Student: What stands out about this binding site?

Tutor: A phenylalanine on a loop near the start of the target chain, offering a large, nonpolar ring to a partner. The target is a probable RNA 2-phosphotransferase from Pirellulaceae, possibly just one domain of it. Every structure and outcome we discuss is a computer prediction, with no experimental measurement behind it.

Student: The binder is a nanobody, numbered sequentially along its chain rather than by an antibody scheme.

The target sequence is: MIPLTNHPATEKPPVFRLGGMNKRLTRISKYLTFILRHAPQSIGLNLDADGFASVDELVSNANASGKSITVEQVHQVVAGHETPMFALSDDGQRIQAL

The starting nanobody, our first parent sequence, is: QVQLVESGGGSVQAGGSLRLSCAASGYTSGIIFIAWFRQAPGKGDERVAVIYIKSGSTNYADSVKGRFTISQDNAKNTVYLQMNSLKPEDTALYYCASLTRLRSGRYVANWGQGTQVTVSS

Folding the sequences together gives this model.
Amino acid sequence: MIPLTNHPATEKPPVFRLGGMNKRLTRISKYLTFILRHAPQSIGLNLDADGFASVDELVSNANASGKSITVEQVHQVVAGHETPMFALSDDGQRIQAL
Amino acid sequence: QVQLVESGGGSVQAGGSLRLSCAASGYTSGIIFIAWFRQAPGKGDERVAVIYIKSGSTNYADSVKGRFTISQDNAKNTVYLQMNSLKPEDTALYYCASLTRLRSGRYVANWGQGTQVTVSS
């Protein structure tokens, strides 16, 4: 496998890609922003005093409400914004909207 | 910048074991987690294991639970994937990837070139 910078095209790039966001990741980003900023209770999600929620709980509760989101896609969304839109806790297990 | 280099791939018979290594260098203090992915021919990528560096917390895909173990040696900036009870369906290109928080607050992902694992029946 060739490094992504300056490399020839690979057959299937890794799911965990550098750079931009496709249409699906953009929709997920907007959904996460809405849940974390405005409506965490709509999926039974509790935020701590600093606005953080568990990534695992966020994904589980979103999927129970009819979404199809993976922890991997949440990480792709976090890394997909040049201007940060989300922050992870120091241990990486919790997320907040900025 | 973080660089990741995989090693330890090869060919084994079903039931065998391999240990993969993922050596990290560069700006390693900002790494949040390192994960192992695999890509089989004609299939999408599957995240098989992840380790969160500060807490040591791990998670595994259902397909590998009980057979694969991810671990770290922070003195060597290296993450390992111990693969036991290998099956032909474990045949894939295995690569590690990191999520890193930069000093600016931006999150970036890096990954290595990968190492081939081939399991014959």

How do they fit together?

Tutor: That ring, target Phe16, meets the nanobody's Phe33, Phe37, Ala97, Leu99, Ala109 and Trp111. The binder's CDR3 also reaches a target helix and strand, while its CDR2 lies along the target loop from Asp90 to Gln93.

Student: The first step puts tyrosine in place of Ile32, leucine in place of Ser55 and asparagine in place of Arg101, one mutation in each CDR. What happens?

Tutor: It ranks far lower, and no reliable pose emerges. Ile32 and Ser55 only graze the target, but Arg101 forms a salt bridge with target Asp90 and hydrogen bonds to the backbone of target Leu88 and Ser89. Asparagine is shorter and uncharged, which may matter, though the three mutations cannot be separated.

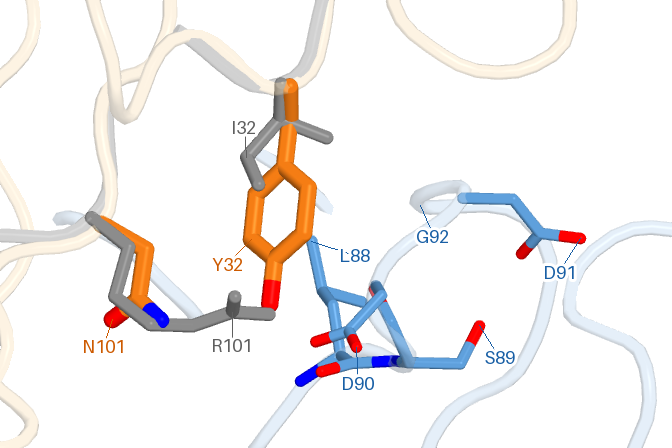
Tyrosine in place of Ile32 and asparagine in place of Arg101, overlaid on the parent pose near target Leu88 to Gly92, with old side chains gray, new ones orange and target residues blue. Here and below, any dashes link polar atoms that lie close in one sampled model; only those that persist from model to model count as bonds in the text.

Student: What about asparagine in place of Tyr52 and tyrosine in place of Lys54, both in CDR2, with methionine in place of Leu99 in CDR3?

Tutor: This comes out far behind in the prediction. In the parent, Tyr52 rests against target Gly92 and Gln93, Lys54 against target Asp90, and Leu99 against target Phe16. The variant's placement is too uncertain to show which change matters.

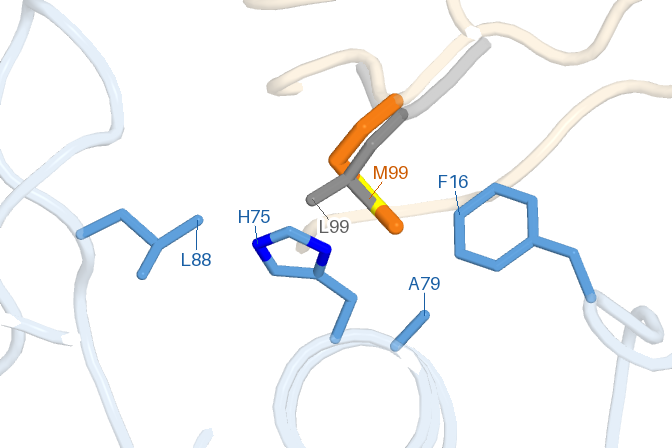
Methionine in place of Leu99, overlaid on the parent pose beside target Phe16, His75, Ala79 and Leu88.

Student: Suppose the only mutation is lysine in place of Tyr107, in CDR3?

Tutor: That is expected to reduce affinity greatly. Tyr107 lies against target Val78, Ala79, Ala87 and Leu88, and hydrogen bonds to the backbone of that leucine. The lysine variant finds no dependable pose, probably because a flexible, charged chain suits this nonpolar patch poorly.

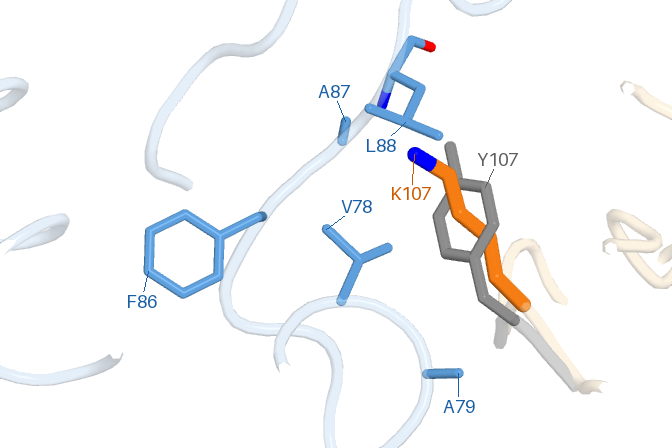
Lysine in place of Tyr107, overlaid on the parent pose among target Val78, Ala79, Ala87 and Leu88.

Student: And tryptophan in place of Tyr107?

Tutor: It also ranks far worse, with no settled pose. An aromatic ring alone is apparently not enough. Tryptophan is bulkier and lacks the hydroxyl, so it may be unable to fit the patch and reach the target backbone as tyrosine does.

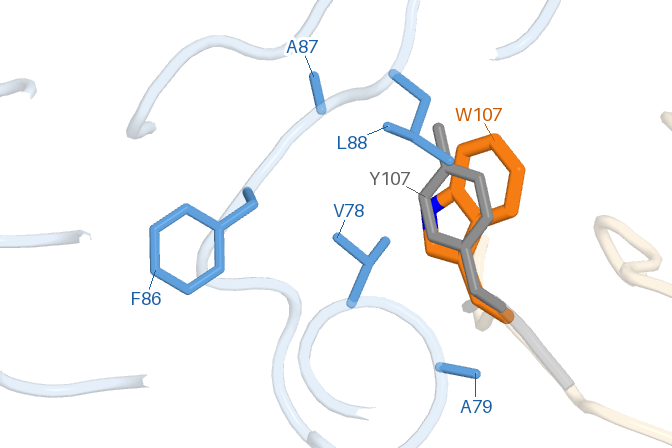
Tryptophan in place of Tyr107, with target Val78, Ala79, Ala87 and Leu88.

Student: Next come glycine in place of Ser57 in CDR2, and lysine in place of both Ser98 and Arg106 in CDR3. How does that fare?

Tutor: The variant is expected to be a much weaker binder, and its position on the target is unresolved. Glycine cannot make the side-chain hydrogen bonds available to Ser57, which bonds to target Gln93. Ser98 just brushes target Phe16, and Arg106 skims target His81, Glu82 and Pro84. Any of the three changes could be responsible.

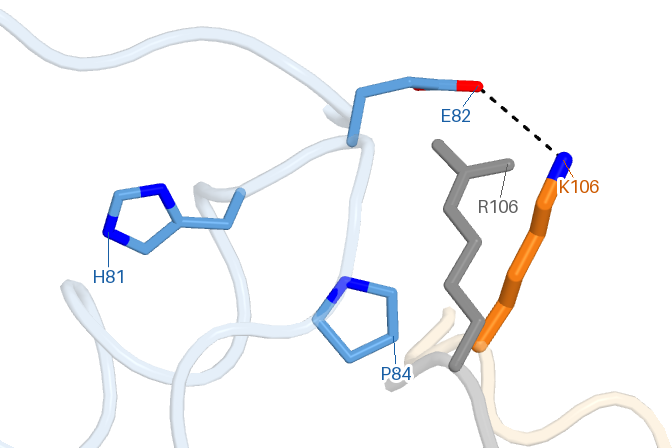
Lysine in place of Arg106, near target His81, Glu82 and Pro84.

Student: What does lysine in place of Ser55 do by itself?

Tutor: It ranks about level, so the parent sequence stays. Serine only skirts target Asp91 and Gln93, whereas lysine leans on that aspartate and forms a salt bridge. An exposed charge pair may gain little over the contacts both partners already make with water.

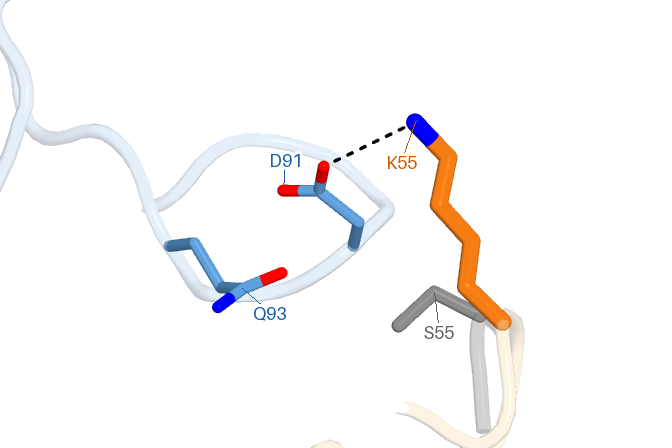
Lysine in place of Ser55, beside target Asp91 and Gln93.

Student: The next step has arginine in place of Ser57, isoleucine in place of Val108 and phenylalanine in place of Ala109. What is the result?

Tutor: It ranks far higher and becomes the parent sequence. Arg57 keeps the hydrogen bond to target Gln93, lies along that residue and adds a salt bridge to target Asp56. Ile108, like the valine, makes only glancing contact. Where Ala109 meets just target Phe16, the phenylalanine also reaches target His75 and Ala79, plausibly filling space between loop and helix.

Nearby, binder Leu99 now meets target His75, binder Arg106 meets target Glu82, and binder Phe33 leaves target Phe16. This step alone cannot divide the credit.

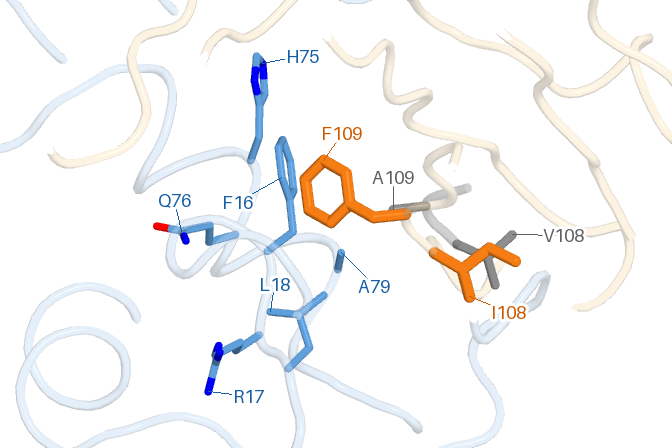
Phenylalanine in place of Ala109 and isoleucine in place of Val108, with target Phe16, Leu18, His75 and Ala79.

Student: On that parent, how does valine in place of Tyr107 do?

Tutor: The prediction puts it far behind. Valine touches only target Val78, giving up the rest of the patch and the backbone hydrogen bond. Binder Phe37 also loses target Phe16, binder Tyr52 loses target Gly92, and binder Arg47 loses a salt bridge to target Glu72. The tyrosine seems to steady the wider interface.

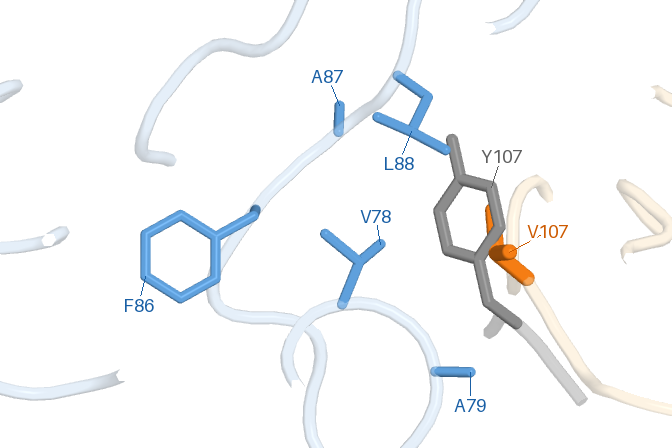
Valine in place of Tyr107, with target Val78, Ala79, Ala87 and Leu88.

Student: And arginine in place of Tyr107?

Tutor: Far worse in the ranking, without a trustworthy pose. Arginine has length and can donate hydrogen bonds, but it would bring a charge to the nonpolar surface that the tyrosine ring covers.

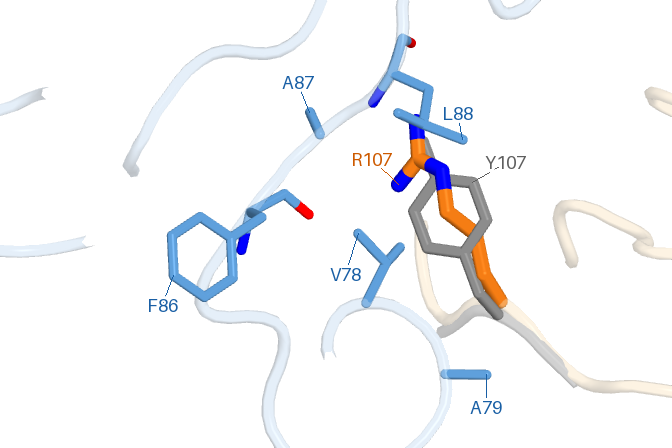
Arginine in place of Tyr107, overlaid on the parent pose by target Val78, Ala79, Ala87 and Leu88.

Student: Elsewhere in CDR3, what about aspartate in place of Leu99?

Tutor: It is expected to reduce affinity sharply. Leu99 sits against target His75, and with aspartate the complex has no clear arrangement. A likely reason is the cost of taking a carboxylate out of water in exchange for a hydrocarbon contact.

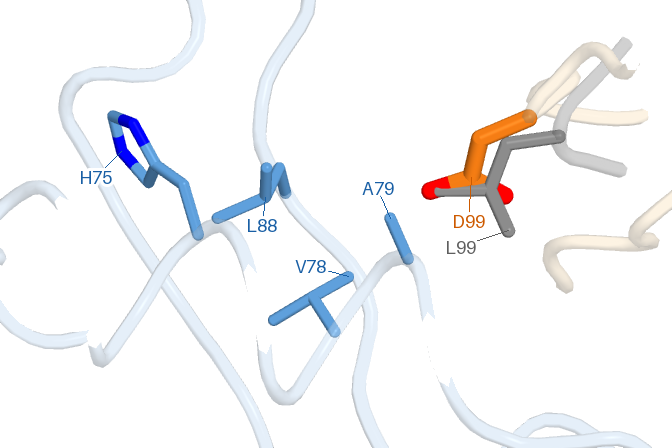
Aspartate in place of Leu99, near target His75, Val78, Ala79 and Leu88.

Student: Now take serine in place of Arg57, serine in place of Arg103 and alanine in place of Phe109.

Tutor: That combination ranks much lower. Ser57 loses the salt bridge to target Asp56 and only grazes target Gln93. Position 103, in CDR3, has no lasting target contact either way. Ala109 keeps target Phe16 but no longer reaches target His75 or Ala79. Two features of the parent vanish together, so either could account for the drop.

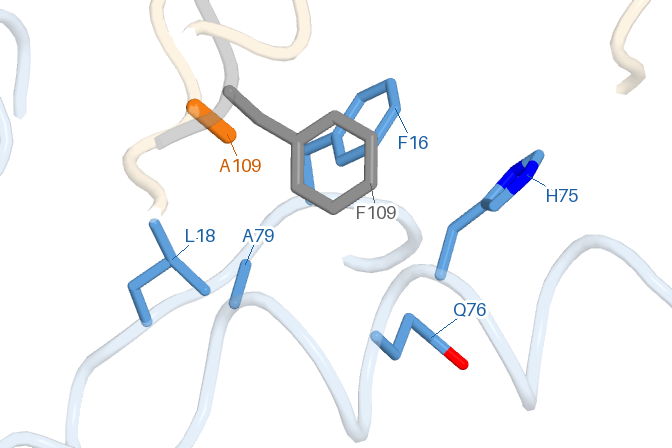
Alanine in place of Phe109, with target Phe16, His75 and Ala79.

Student: What happens with lysine in place of Leu99?

Tutor: A much weaker binder is expected, and no firm pose appears to replace the leucine's contact with target His75. Since both charges fare badly here, the position probably needs a nonpolar side chain.

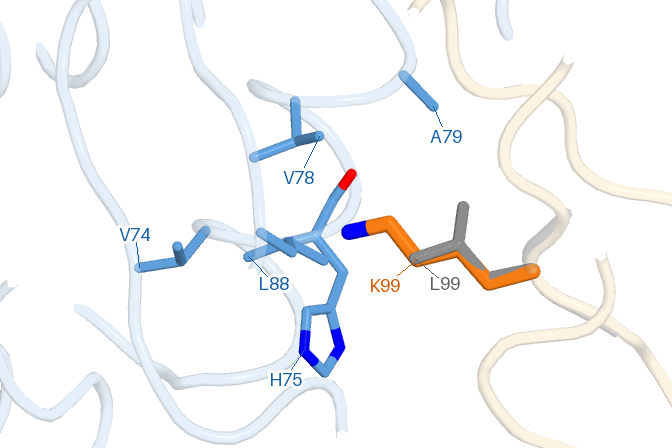
Lysine in place of Leu99, overlaid on the parent pose near target His75, Val78, Ala79 and Leu88.

Student: How does lysine in place of Tyr107 fare on the current parent?

Tutor: Once more it ranks far lower, with its placement uncertain. The parent's added contacts apparently cannot make up for losing tyrosine's fit against the target helix and strand.

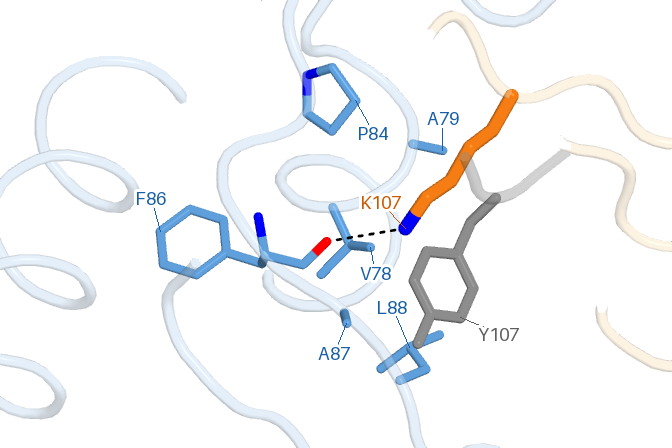
Lysine in place of Tyr107, among target Val78, Ala79, Pro84, Ala87 and Leu88.

Student: And threonine in place of Ile53, in CDR2?

Tutor: This comes out ahead in the prediction and is carried forward as the parent sequence. Neither residue keeps any contact with the target. Elsewhere, binder Arg47 trades its salt bridge with target Glu72 for a hydrogen bond to target His75, and binder Lys54 loses a salt bridge to target Asp90. The contacts do not explain the gain.

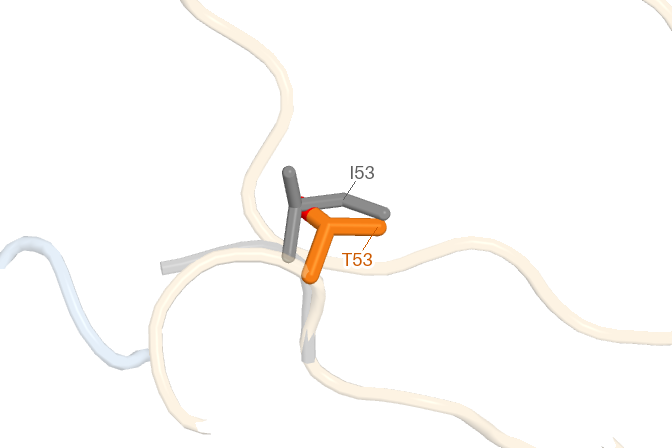
Threonine in place of Ile53, with no target residue close enough to be drawn.

Student: Next door, what does asparagine in place of Tyr52 do alone?

Tutor: It ranks far worse, and the nanobody has no convincing pose. Tyr52 lies over target Gly92, where the lack of a side chain lets a flat ring approach the backbone. Small, polar asparagine probably cannot cover that surface. This mutation might also be enough to explain the second step's result.

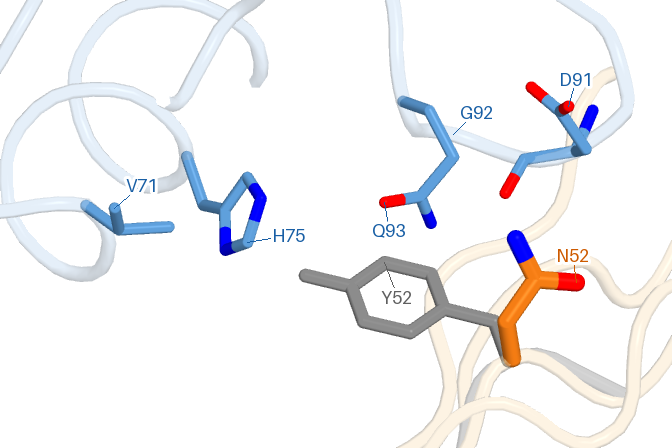
Asparagine in place of Tyr52, overlaid on the parent pose near target His75, Gly92 and Gln93.

Student: Consider valine in place of Ile32 and glutamate in place of Phe33, in CDR1, with phenylalanine in place of Ile108.

Tutor: Together they fall far behind in the prediction, and the pose shifts. Ile32 rests on target Asp90, while valine only skims that region. Glu33 hydrogen bonds to target His75, replacing the ring's contact, and position 108 still just grazes target Ala79. Binder Tyr52 gains contact with that histidine, but binder Arg47 loses its bond to it and binder Phe37 leaves target Val15. Reduced nonpolar contact may be the cost, though no mutation is isolated.

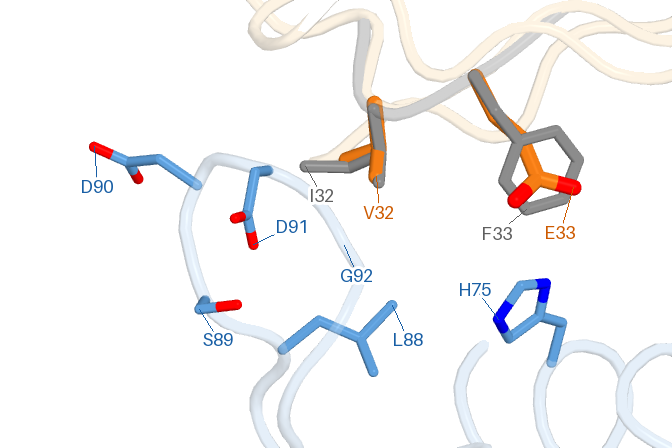
Valine in place of Ile32 and glutamate in place of Phe33, with target His75 and Leu88 to Gly92.

Student: What about serine in place of Arg57, with nothing else changed?

Tutor: The ranking is essentially unchanged, and the parent stays. The salt bridge to target Asp56 and the hydrogen bond to target Gln93 both go, while binder Tyr52 moves against that glutamine. So the arginine looks dispensable. That points to Phe109 as the likelier source of the earlier large gain, and of the drop when both reverted, although it is never changed alone.

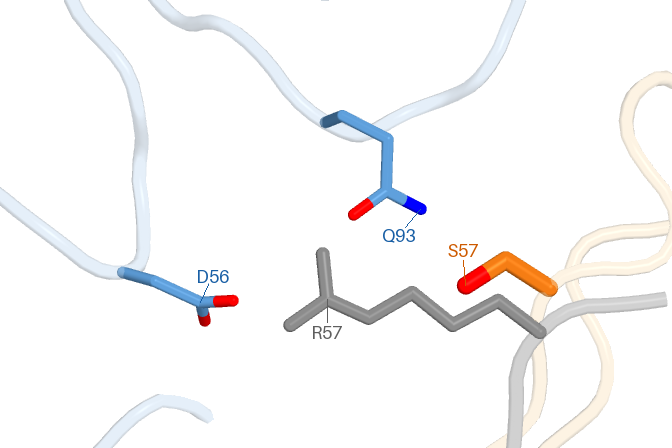
Serine in place of Arg57, beside target Asp56 and Gln93.

Student: In CDR3, how about methionine in place of Arg101, isoleucine in place of Tyr107 and tyrosine in place of Phe109?

Tutor: These are expected to reduce affinity substantially. Met101 touches target Leu88 but loses arginine's backbone hydrogen bond there and its salt bridge to target Asp90. Ile107 keeps target Val78, Ala79 and Leu88, but neither Ala87 nor the hydrogen bond. Tyr109 retains only target Phe16. Binder Ile32 gains contact with target Leu88, evidently too little to compensate. Losing Tyr107 could suffice, but all three may contribute.

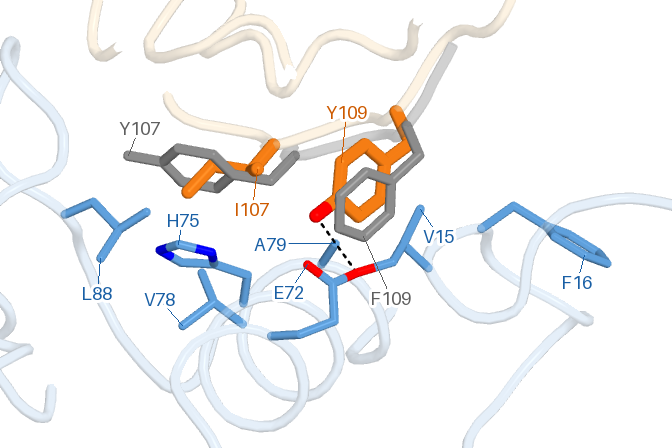
Isoleucine in place of Tyr107 and tyrosine in place of Phe109, with target Phe16, His75, Val78, Ala79 and Leu88.

Student: And valine in place of Arg57?

Tutor: It ranks neither better nor worse, so the parent is kept. Valine still lies against target Gln93, joined by binder Tyr52, without arginine's polar bonds. This position appears to tolerate quite different side chains.

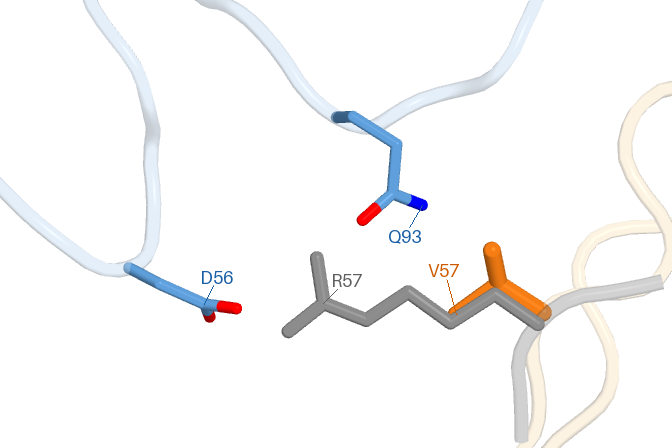
Valine in place of Arg57, beside target Asp56 and Gln93.

Student: Which design is best overall?

Tutor: The one with threonine in place of Ile53, arginine in place of Ser57, isoleucine in place of Val108 and phenylalanine in place of Ala109. It ranks far higher than the start, and its interface is predicted with confidence.

Its sequence is: QVQLVESGGGSVQAGGSLRLSCAASGYTSGIIFIAWFRQAPGKGDERVAVIYTKSGRTNYADSVKGRFTISQDNAKNTVYLQMNSLKPEDTALYYCASLTRLRSGRYIFNWGQGTQVTVSS

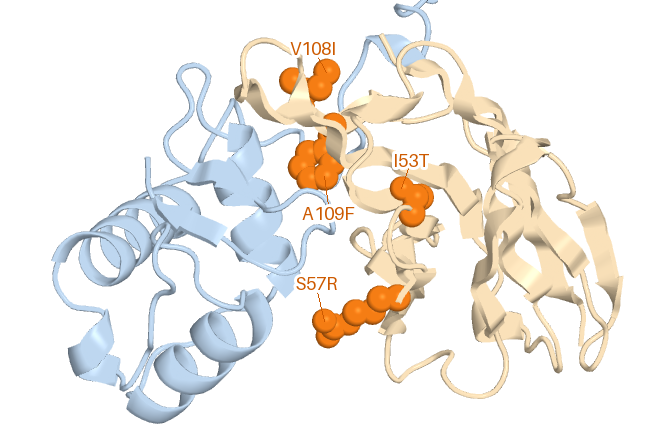
The whole final complex, with the target pale blue, the binder pale orange and side chains that differ from the start as orange spheres.

Student: So what does this target want from a binder?

Tutor: The predictions favor tyrosine at binder position 107, covering target Val78, Ala79, Ala87 and Leu88 while bonding to the backbone. They also favor tyrosine at 52 over target Gly92, and nonpolar leucine at 99 against target His75. Evidence from combined mutations supports phenylalanine at 109, spanning target Phe16, His75 and Ala79, and more tentatively phenylalanine at 33 and arginine at 101, the latter paired with target Asp90. Threonine is preferred to isoleucine at 53, for reasons that remain unclear.

They disfavor either charge at 99, asparagine at 52, and every replacement tried at 107, whether smaller, larger or charged. Salt bridges from 55 or 57 bring no clear predicted benefit. Above all, they favor well-fitted rings and nonpolar side chains across the target's helix and the neighboring strand and loops.